# Side-chain requirements of a minibinder against yeast RanBD1

A surface that mixes aromatic rings, charged side chains and exposed backbone poses a chemical problem: a binder must cover the nonpolar groups while replacing the hydrogen bonds that the polar ones make with water. The RanBD1 domain of Ran-specific GTPase-activating protein 1 from Saccharomyces cerevisiae presents such a surface across its strands and adjoining loops.

Target sequence: HFEPVVHLEKVDVKTMEEDEEVLYKVRAKLFRFDADAKEWKERGTGDCKFLKNKKTNKVRILMRRDKTLKICANHIIAPEYTLKPNVGSDRSWVYACTADIAEGEAEAFTFAIRFGSKENADKFKEEFEKAQEINKK

The starting binder has 72 residues, arranged as two helices followed by a long loop.

Starting sequence: MSPLERLRAEAESILRELSRRAEEALEAGTAEGRRERRELRRIAQAVIAYTAERGIPMGLPDALAPTADDDQ

A model of the two together, with the target as the first chain:
């Protein structure tokens, strides 16, 4: 019998979603522009969630890949972001993100996000803009 | 119209045409069509890279997006 020390840090830190309310959820496919290769690459497919932090009142996007559940998008829905239409699609948006932390460190990326239907894309934009209003002071 | 707005408009026109051709290739359902679609995607991504270097991020049209069928 022994007293494990390892449980101190990992359990508590992993539960960031516990302090958040899910405002919106939609299935999406996420693409990220790879500046080095100069091409769009698929980042993941799964549920895209808008989470409001109960303590700070800030809304962020959190998206996890199907199956692996690894985070592929994690960023505040900043009021300055602008969803732009994508040529040749009525069910996707493009936007520049200045601080995504899906991979730990804050990085700037340009994302394209595609939905199953125009209706879903239109609803996403509506909810995105609502979240931006919440995130304004 | 500013030079950047003109560049975006020209790039959008190119991407629309590539997308239209890619849709035709998909409808054909042939190996030749899948090869053509992959080449059209390469061209589209080069256009997108060019505009991205000039501060104009543009997405890849649906018909040109990678799919599992691209490996067949």
């Amino acid at each position: 019998h022994f007293e494990p020390v390892v449980h101190l840090e990992k359990v508590d830190v992993k539960t960031m979603e516990e302090d958040e309310e899910v405002l919106y959820k939609v299935r999406a496919k996420l693409f990220r522009f790879d500046a080095d290769a100069k091409e769009w690459k698929e980042r993941g497919t799964g549920d895209c969630k808008f989470l409001k932090n109960k303590k700070t009142n800030k809304v962020r996007i959190l998206m996890r890949r199907d199956k692996t559940l690894k985070i592929c998008a994690n960023h505040i829905i900043a009021p300055e972001y602008t969803l732009k239409p994508n040529v040749g699609s009525d069910r996707s948006w493009v936007y520049a993100c200045t601080a995504d932390i899906a991979e730990g460190e804050a990085e700037a990326f340009t994302f394209a996000i595609r939905f199953g239907s125009k209706e879903n894309a239109d609803k996403f934009k509506e909810e995105f803009e609502k979240a931006q209003e919440i995130n304004k002071k | 119209m500013s030079p950047l707005e003109r560049l975006r408009a020209e790039a959008e026109s190119i991407l629309r045409e590539l997308s239209r051709r890619a849709e035709e290739a998909l409808e054909a359902g042939t190996a030749e069509g899948r090869r053509e679609r992959r080449e059209l995607r390469r061209i589209a991504q080069a256009v997108i890279a060019y505009t991205a270097e000039r501060g104009i991020p543009m997405g890849l049209p649906d018909a040109l997006a990678p799919t599992a069928d691209d490996d067949q």

Every structure and every effect on binding described here is computed rather than measured. Each mutant is made from, and compared with, the best design so far, termed the incumbent.

## The binder loop and its neighbours

The first mutant combines E12M with D62S, and I read the prediction as a large loss for binding. In the starting design, binder Glu12 rests against target Val87. Binder Asp62 forms salt bridges with target Arg91 and Arg114, a hydrogen bond with Ser89 and a backbone hydrogen bond with Gly88. The mutant cannot be placed reliably on the target. Loss of the carboxylate is a plausible cause, although this pair does not separate the two substitutions.

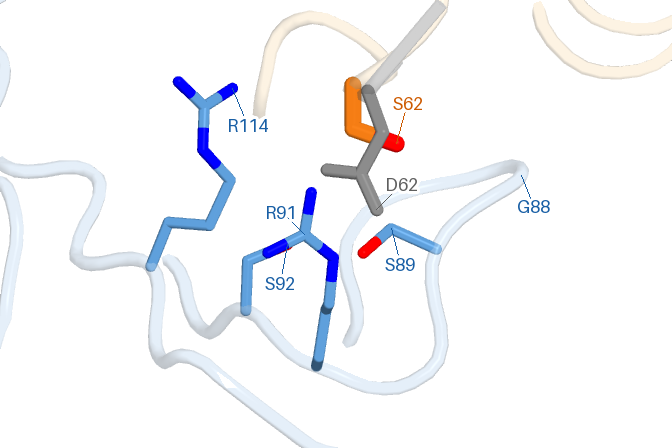
D62S near target Gly88, Ser89, Arg91 and Arg114, with the old side chain in gray, the new one in orange and target residues in blue. These views use one predicted model apiece and draw its polar contacts as dashes; only those that persist from model to model count as bonds in the text.

Once M58E and A65Y are introduced, the predicted interaction persists essentially unaltered. Binder residue 58 keeps its backbone hydrogen bond to target Trp40. Where Ala65 only grazes target Arg114, Tyr65 lies against Phe31 and Arg114 and hydrogen-bonds to the latter. Some packing is added elsewhere, but binder Gln45 loses its hydrogen bond to the target Trp40 backbone. Gains and costs may cancel, and neither substitution is kept.

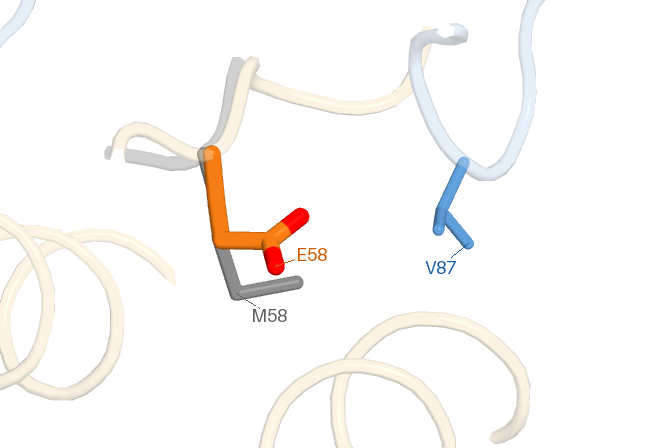
M58E shown with target Val87.

With R8Y, L15F and L60Q applied, binding is predicted to be reduced, and no dependable pose emerges. In the incumbent, binder Arg8 sits near the like charge of target Lys84, Leu15 brushes target Val87, and Leu60 covers target Trp40 while its backbone bonds to Asn86. A polar glutamine may suit the indole ring poorly, but any of the three substitutions could contribute.

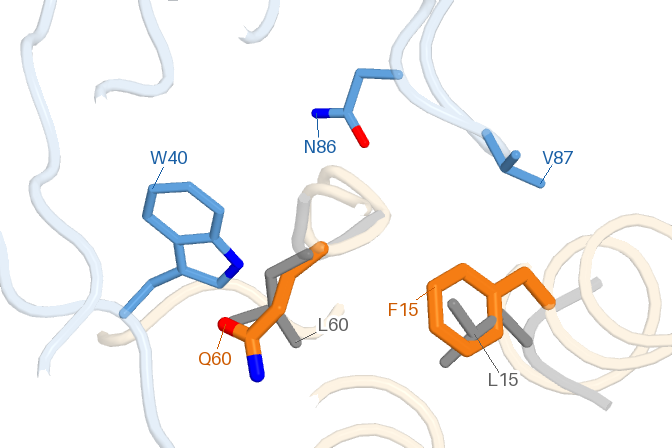
L60Q and L15F with target Trp40, Asn86 and Val87.

For D62Q alone, the modelled interface is far worse than that of the incumbent, which is still the starting design. The mutant again has no trustworthy pose. Glutamine, like serine, can form hydrogen bonds but carries no charge, which suggests that target Arg91 and Arg114 need an anionic partner at this position.

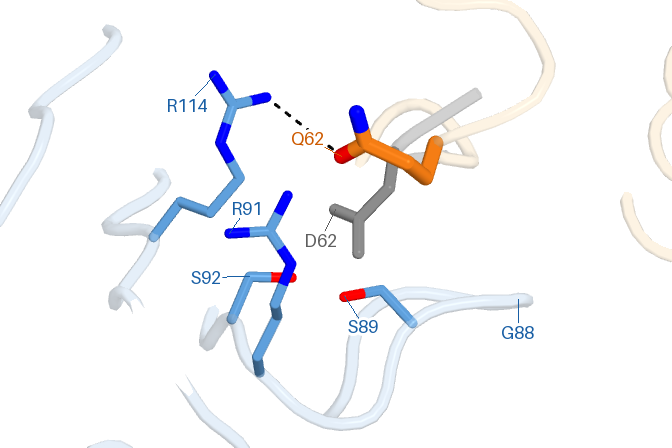
D62Q beside target Gly88, Ser89, Arg91 and Arg114.

## The helices and the C-terminal segment

The pair Q45N and M58F is a predicted gain for binding and gives a new incumbent. In helix 2, the shorter Asn45 gives up the hydrogen bond to the target Trp40 backbone but touches Lys38 as well as Glu39. In the binder loop, Phe58 retains the backbone bond to target Trp40 and adds packing against Val87. Binder Leu15 and Ala49 also settle against target Val87 and Phe33, respectively. Broader nonpolar contact may explain the gain, which cannot be assigned to either substitution alone.

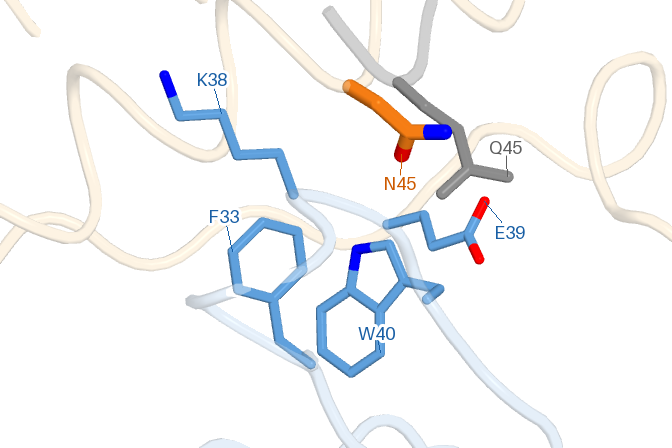
Q45N with target Phe33, Lys38, Glu39 and Trp40.

After L4A is introduced in helix 1, the computed interaction stays about the same. Neither side chain has a lasting contact with the target. Binder residues 12, 15 and 16 lose their packing on target Val87 at no evident cost, hinting that these contacts contribute little. Leu4 is retained.

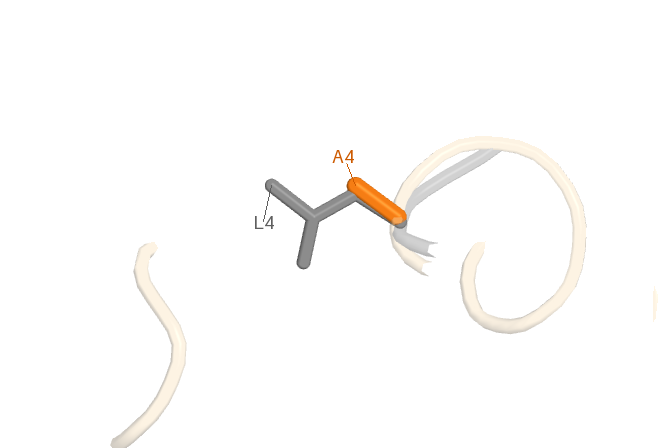
L4A, with the old binder laid onto the new pose and no target residue close enough to draw.

With A9R, A65W and D71L applied, predicted binding is greatly enhanced, and all three are carried forward. Binder position 9 makes no steady contact before or after. Trp65 spans target Phe31, Trp40, Ala112 and Arg114, a patch that alanine hardly reaches. Its broad indole suits both aromatic neighbours and the flat cationic group of an arginine. Binder Leu71 exchanges the aspartate's salt bridge with target Arg114 for packing along target residues 27 to 29 and 114 to 116. Binder Asp69 and Asp70 meanwhile pair with target Arg91 and Lys29, respectively. This mutant alone does not apportion the credit.

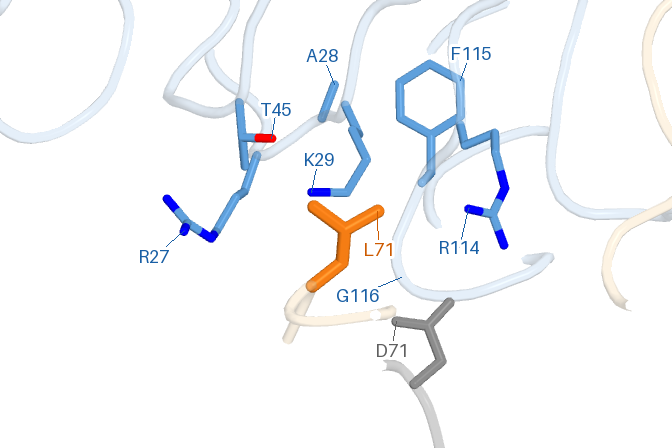
D71L with target Arg27, Ala28, Lys29, Arg114, Phe115 and Gly116, the old binder laid onto the new pose.

## Contacts around target Trp40

The interface computed for N45R is far worse than that of the new incumbent. Binder Arg45 turns a packing contact with target Glu39 into a salt bridge, and binder Glu53 gains another with target Lys38. However, binder Ile48 leaves target Trp40, and Ala49 leaves target Phe33. The long side chain may disturb the seating of helix 2, with the ion pairs failing to repay the lost packing.

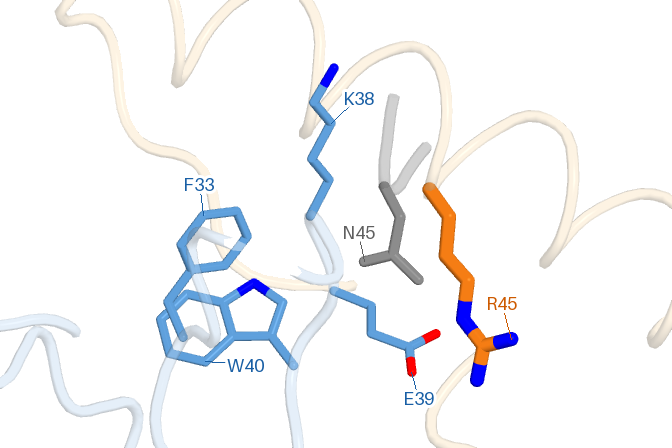
N45R with target Phe33, Lys38, Glu39 and Trp40.

L60K together with W65D amounts to a large predicted loss. Binder Lys60 preserves the leucine's contacts with target Trp40 and Asn86, though it brings a charge near the ring. Binder Asp65 forms a salt bridge with target Arg114 but abandons all of the tryptophan's packing, and helix 2 loses contacts as well. Charge pairing again appears a poor replacement for buried surface, although the two effects are not separated.

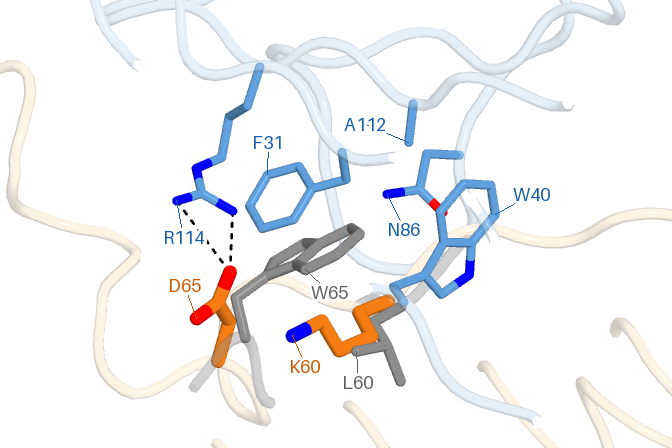
W65D and L60K with target Phe31, Trp40, Asn86, Ala112 and Arg114.

Once N45R and W65Q are introduced, the modelled interaction weakens sharply. This time binder Arg45 finds no stable partner, so the contact with target Glu39 disappears. Gln65 touches and hydrogen-bonds to target Arg114 but no longer covers Phe31, Trp40 or Ala112. Binder Ile48 and Ala49 also lose their aromatic partners. Since N45R is harmful by itself, the share due to glutamine is uncertain.

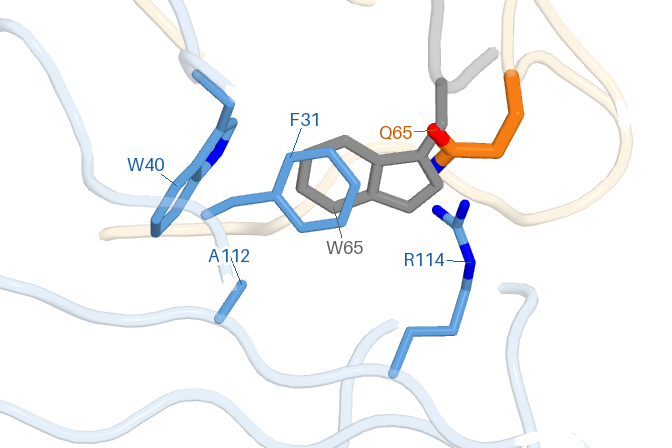
W65Q with target Phe31, Trp40, Ala112 and Arg114.

## The helix surfaces and the loop over the strands

With E12Y and A52L applied, binding is expected to be slightly enhanced, and this mutant becomes the incumbent. Binder Tyr12 rests on target Val87, as the glutamate does. Leu52 keeps the alanine's contact with target Phe33 and extends to Thr110, plausibly filling spare room beside helix 2. Binder Asn45 gains a hydrogen bond to the target Trp40 backbone, while Phe58 and Leu71 lose contact with target Val87 and Arg27, respectively. The small benefit belongs to the pair.

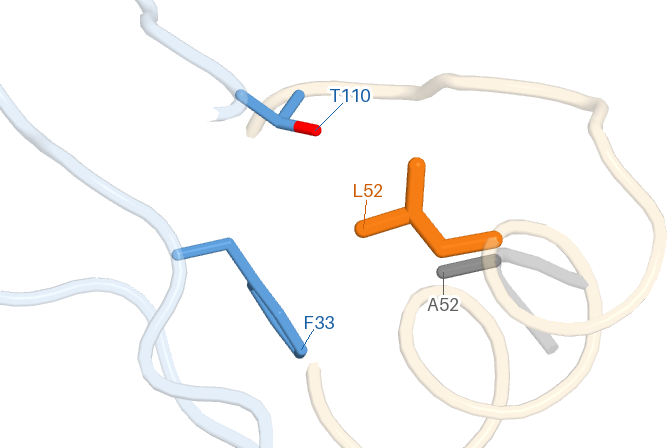
A52L beside target Phe33 and Thr110.

For R16W with G59I, the predicted interface is far poorer than the incumbent's, and no reliable binding mode is found. Before substitution, binder Arg16 leans on target Val87, and the Gly59 backbone bonds to target Asn86. Glycine permits close approach and backbone angles that a β-branched isoleucine resists, so the loop may no longer fit. The bulk of Trp16 could also be responsible.

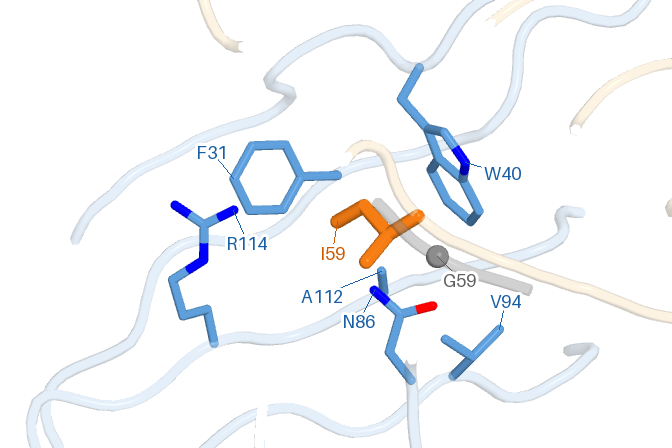
G59I among target Phe31, Trp40, Asn86, Val94, Ala112 and Arg114.

Combining the reversion L52A with W65Q is, by prediction, a severe loss for binding. Binder Ala52 keeps target Phe33 but not Thr110, Gln65 again engages only target Arg114, and binder Leu60 comes off target Trp40. Because Leu52 arrives with only a slight gain, removal of the tryptophan is probably the larger cost.

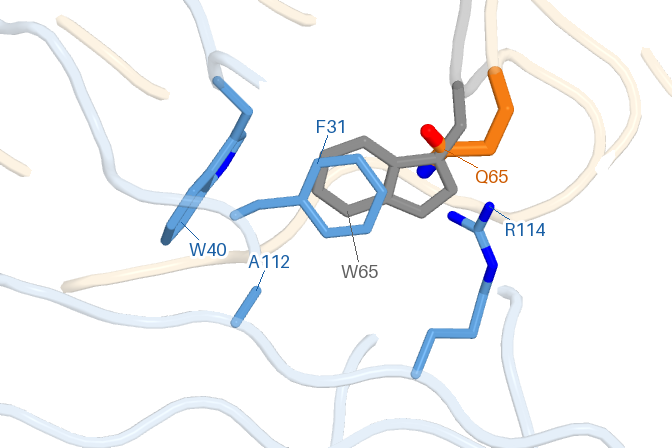
W65Q in this mutant, shown with target Phe31, Trp40, Ala112 and Arg114.

When L26K is introduced in helix 1, the predicted interaction strengthens slightly, and the substitution joins the incumbent. Neither leucine nor lysine touches the target consistently, so the contacts do not explain the result.

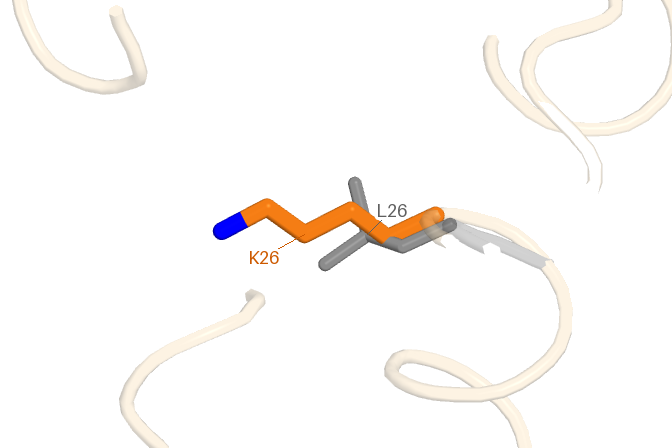
L26K, with no target residue near enough to be drawn.

With W65I alone, computed binding is greatly reduced. Binder Ile65 still meets target Phe31 and Arg114 but falls short of Trp40 and Ala112, and the salt bridge between binder Asp70 and target Lys29 is lost. This single substitution isolates position 65 and suggests that hydrophobicity is insufficient there without the reach and flat shape of the indole.

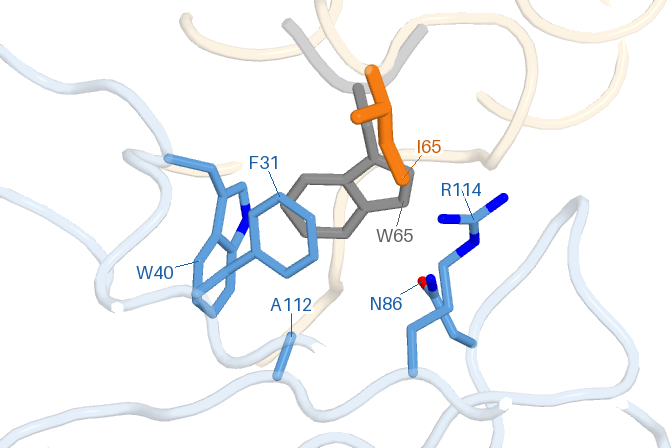
W65I with target Phe31, Trp40, Asn86, Ala112 and Arg114.

## The interface as a whole

The best design overall carries A9R, E12Y, L26K, Q45N, A52L, M58F, A65W and D71L. It is predicted to bind far better than the starting design, and its interface is modelled with confidence.

Final sequence: MSPLERLRREAYSILRELSRRAEEAKEAGTAEGRRERRELRRIANAVIAYTLERGIPFGLPDALWPTADDLQ

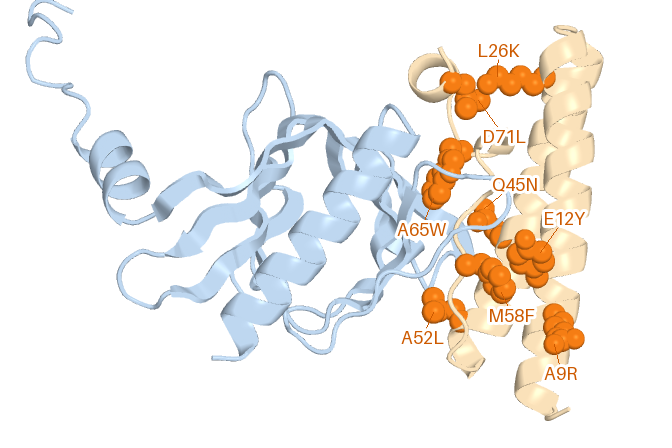
The final complex, with the target in pale blue, the binder in pale orange and side chains that differ from the start as orange spheres.

The predictions favor two anchors in the binder loop, each supported by a single substitution. Position 62 calls for an aspartate that pairs with target Arg91 and Arg114 and bonds to Gly88 and Ser89. Position 65 calls for a tryptophan spanning target Phe31, Trp40, Ala112 and Arg114. Nearby, the backbone of binder residues 58 to 60 bonds to target Trp40 and Asn86. Keeping Gly59 and Leu60 appears prudent, although they are varied only alongside other positions.

On helix 2, the models favor nonpolar residues at 48, 49 and 52 over target Phe33, with Ile48 also reaching Trp40, and a compact neutral residue such as asparagine at 45. Helix 1 contacts with target Val87 seem secondary. Near the C-terminus, binder Asp70 pairs with target Lys29, whereas the packing of Leu71 is not among the final model's steady contacts. The predictions disfavor neutralizing position 62, shrinking position 65, placing arginine at 45, and acquiring salt bridges at the expense of packing on the target's aromatic rings.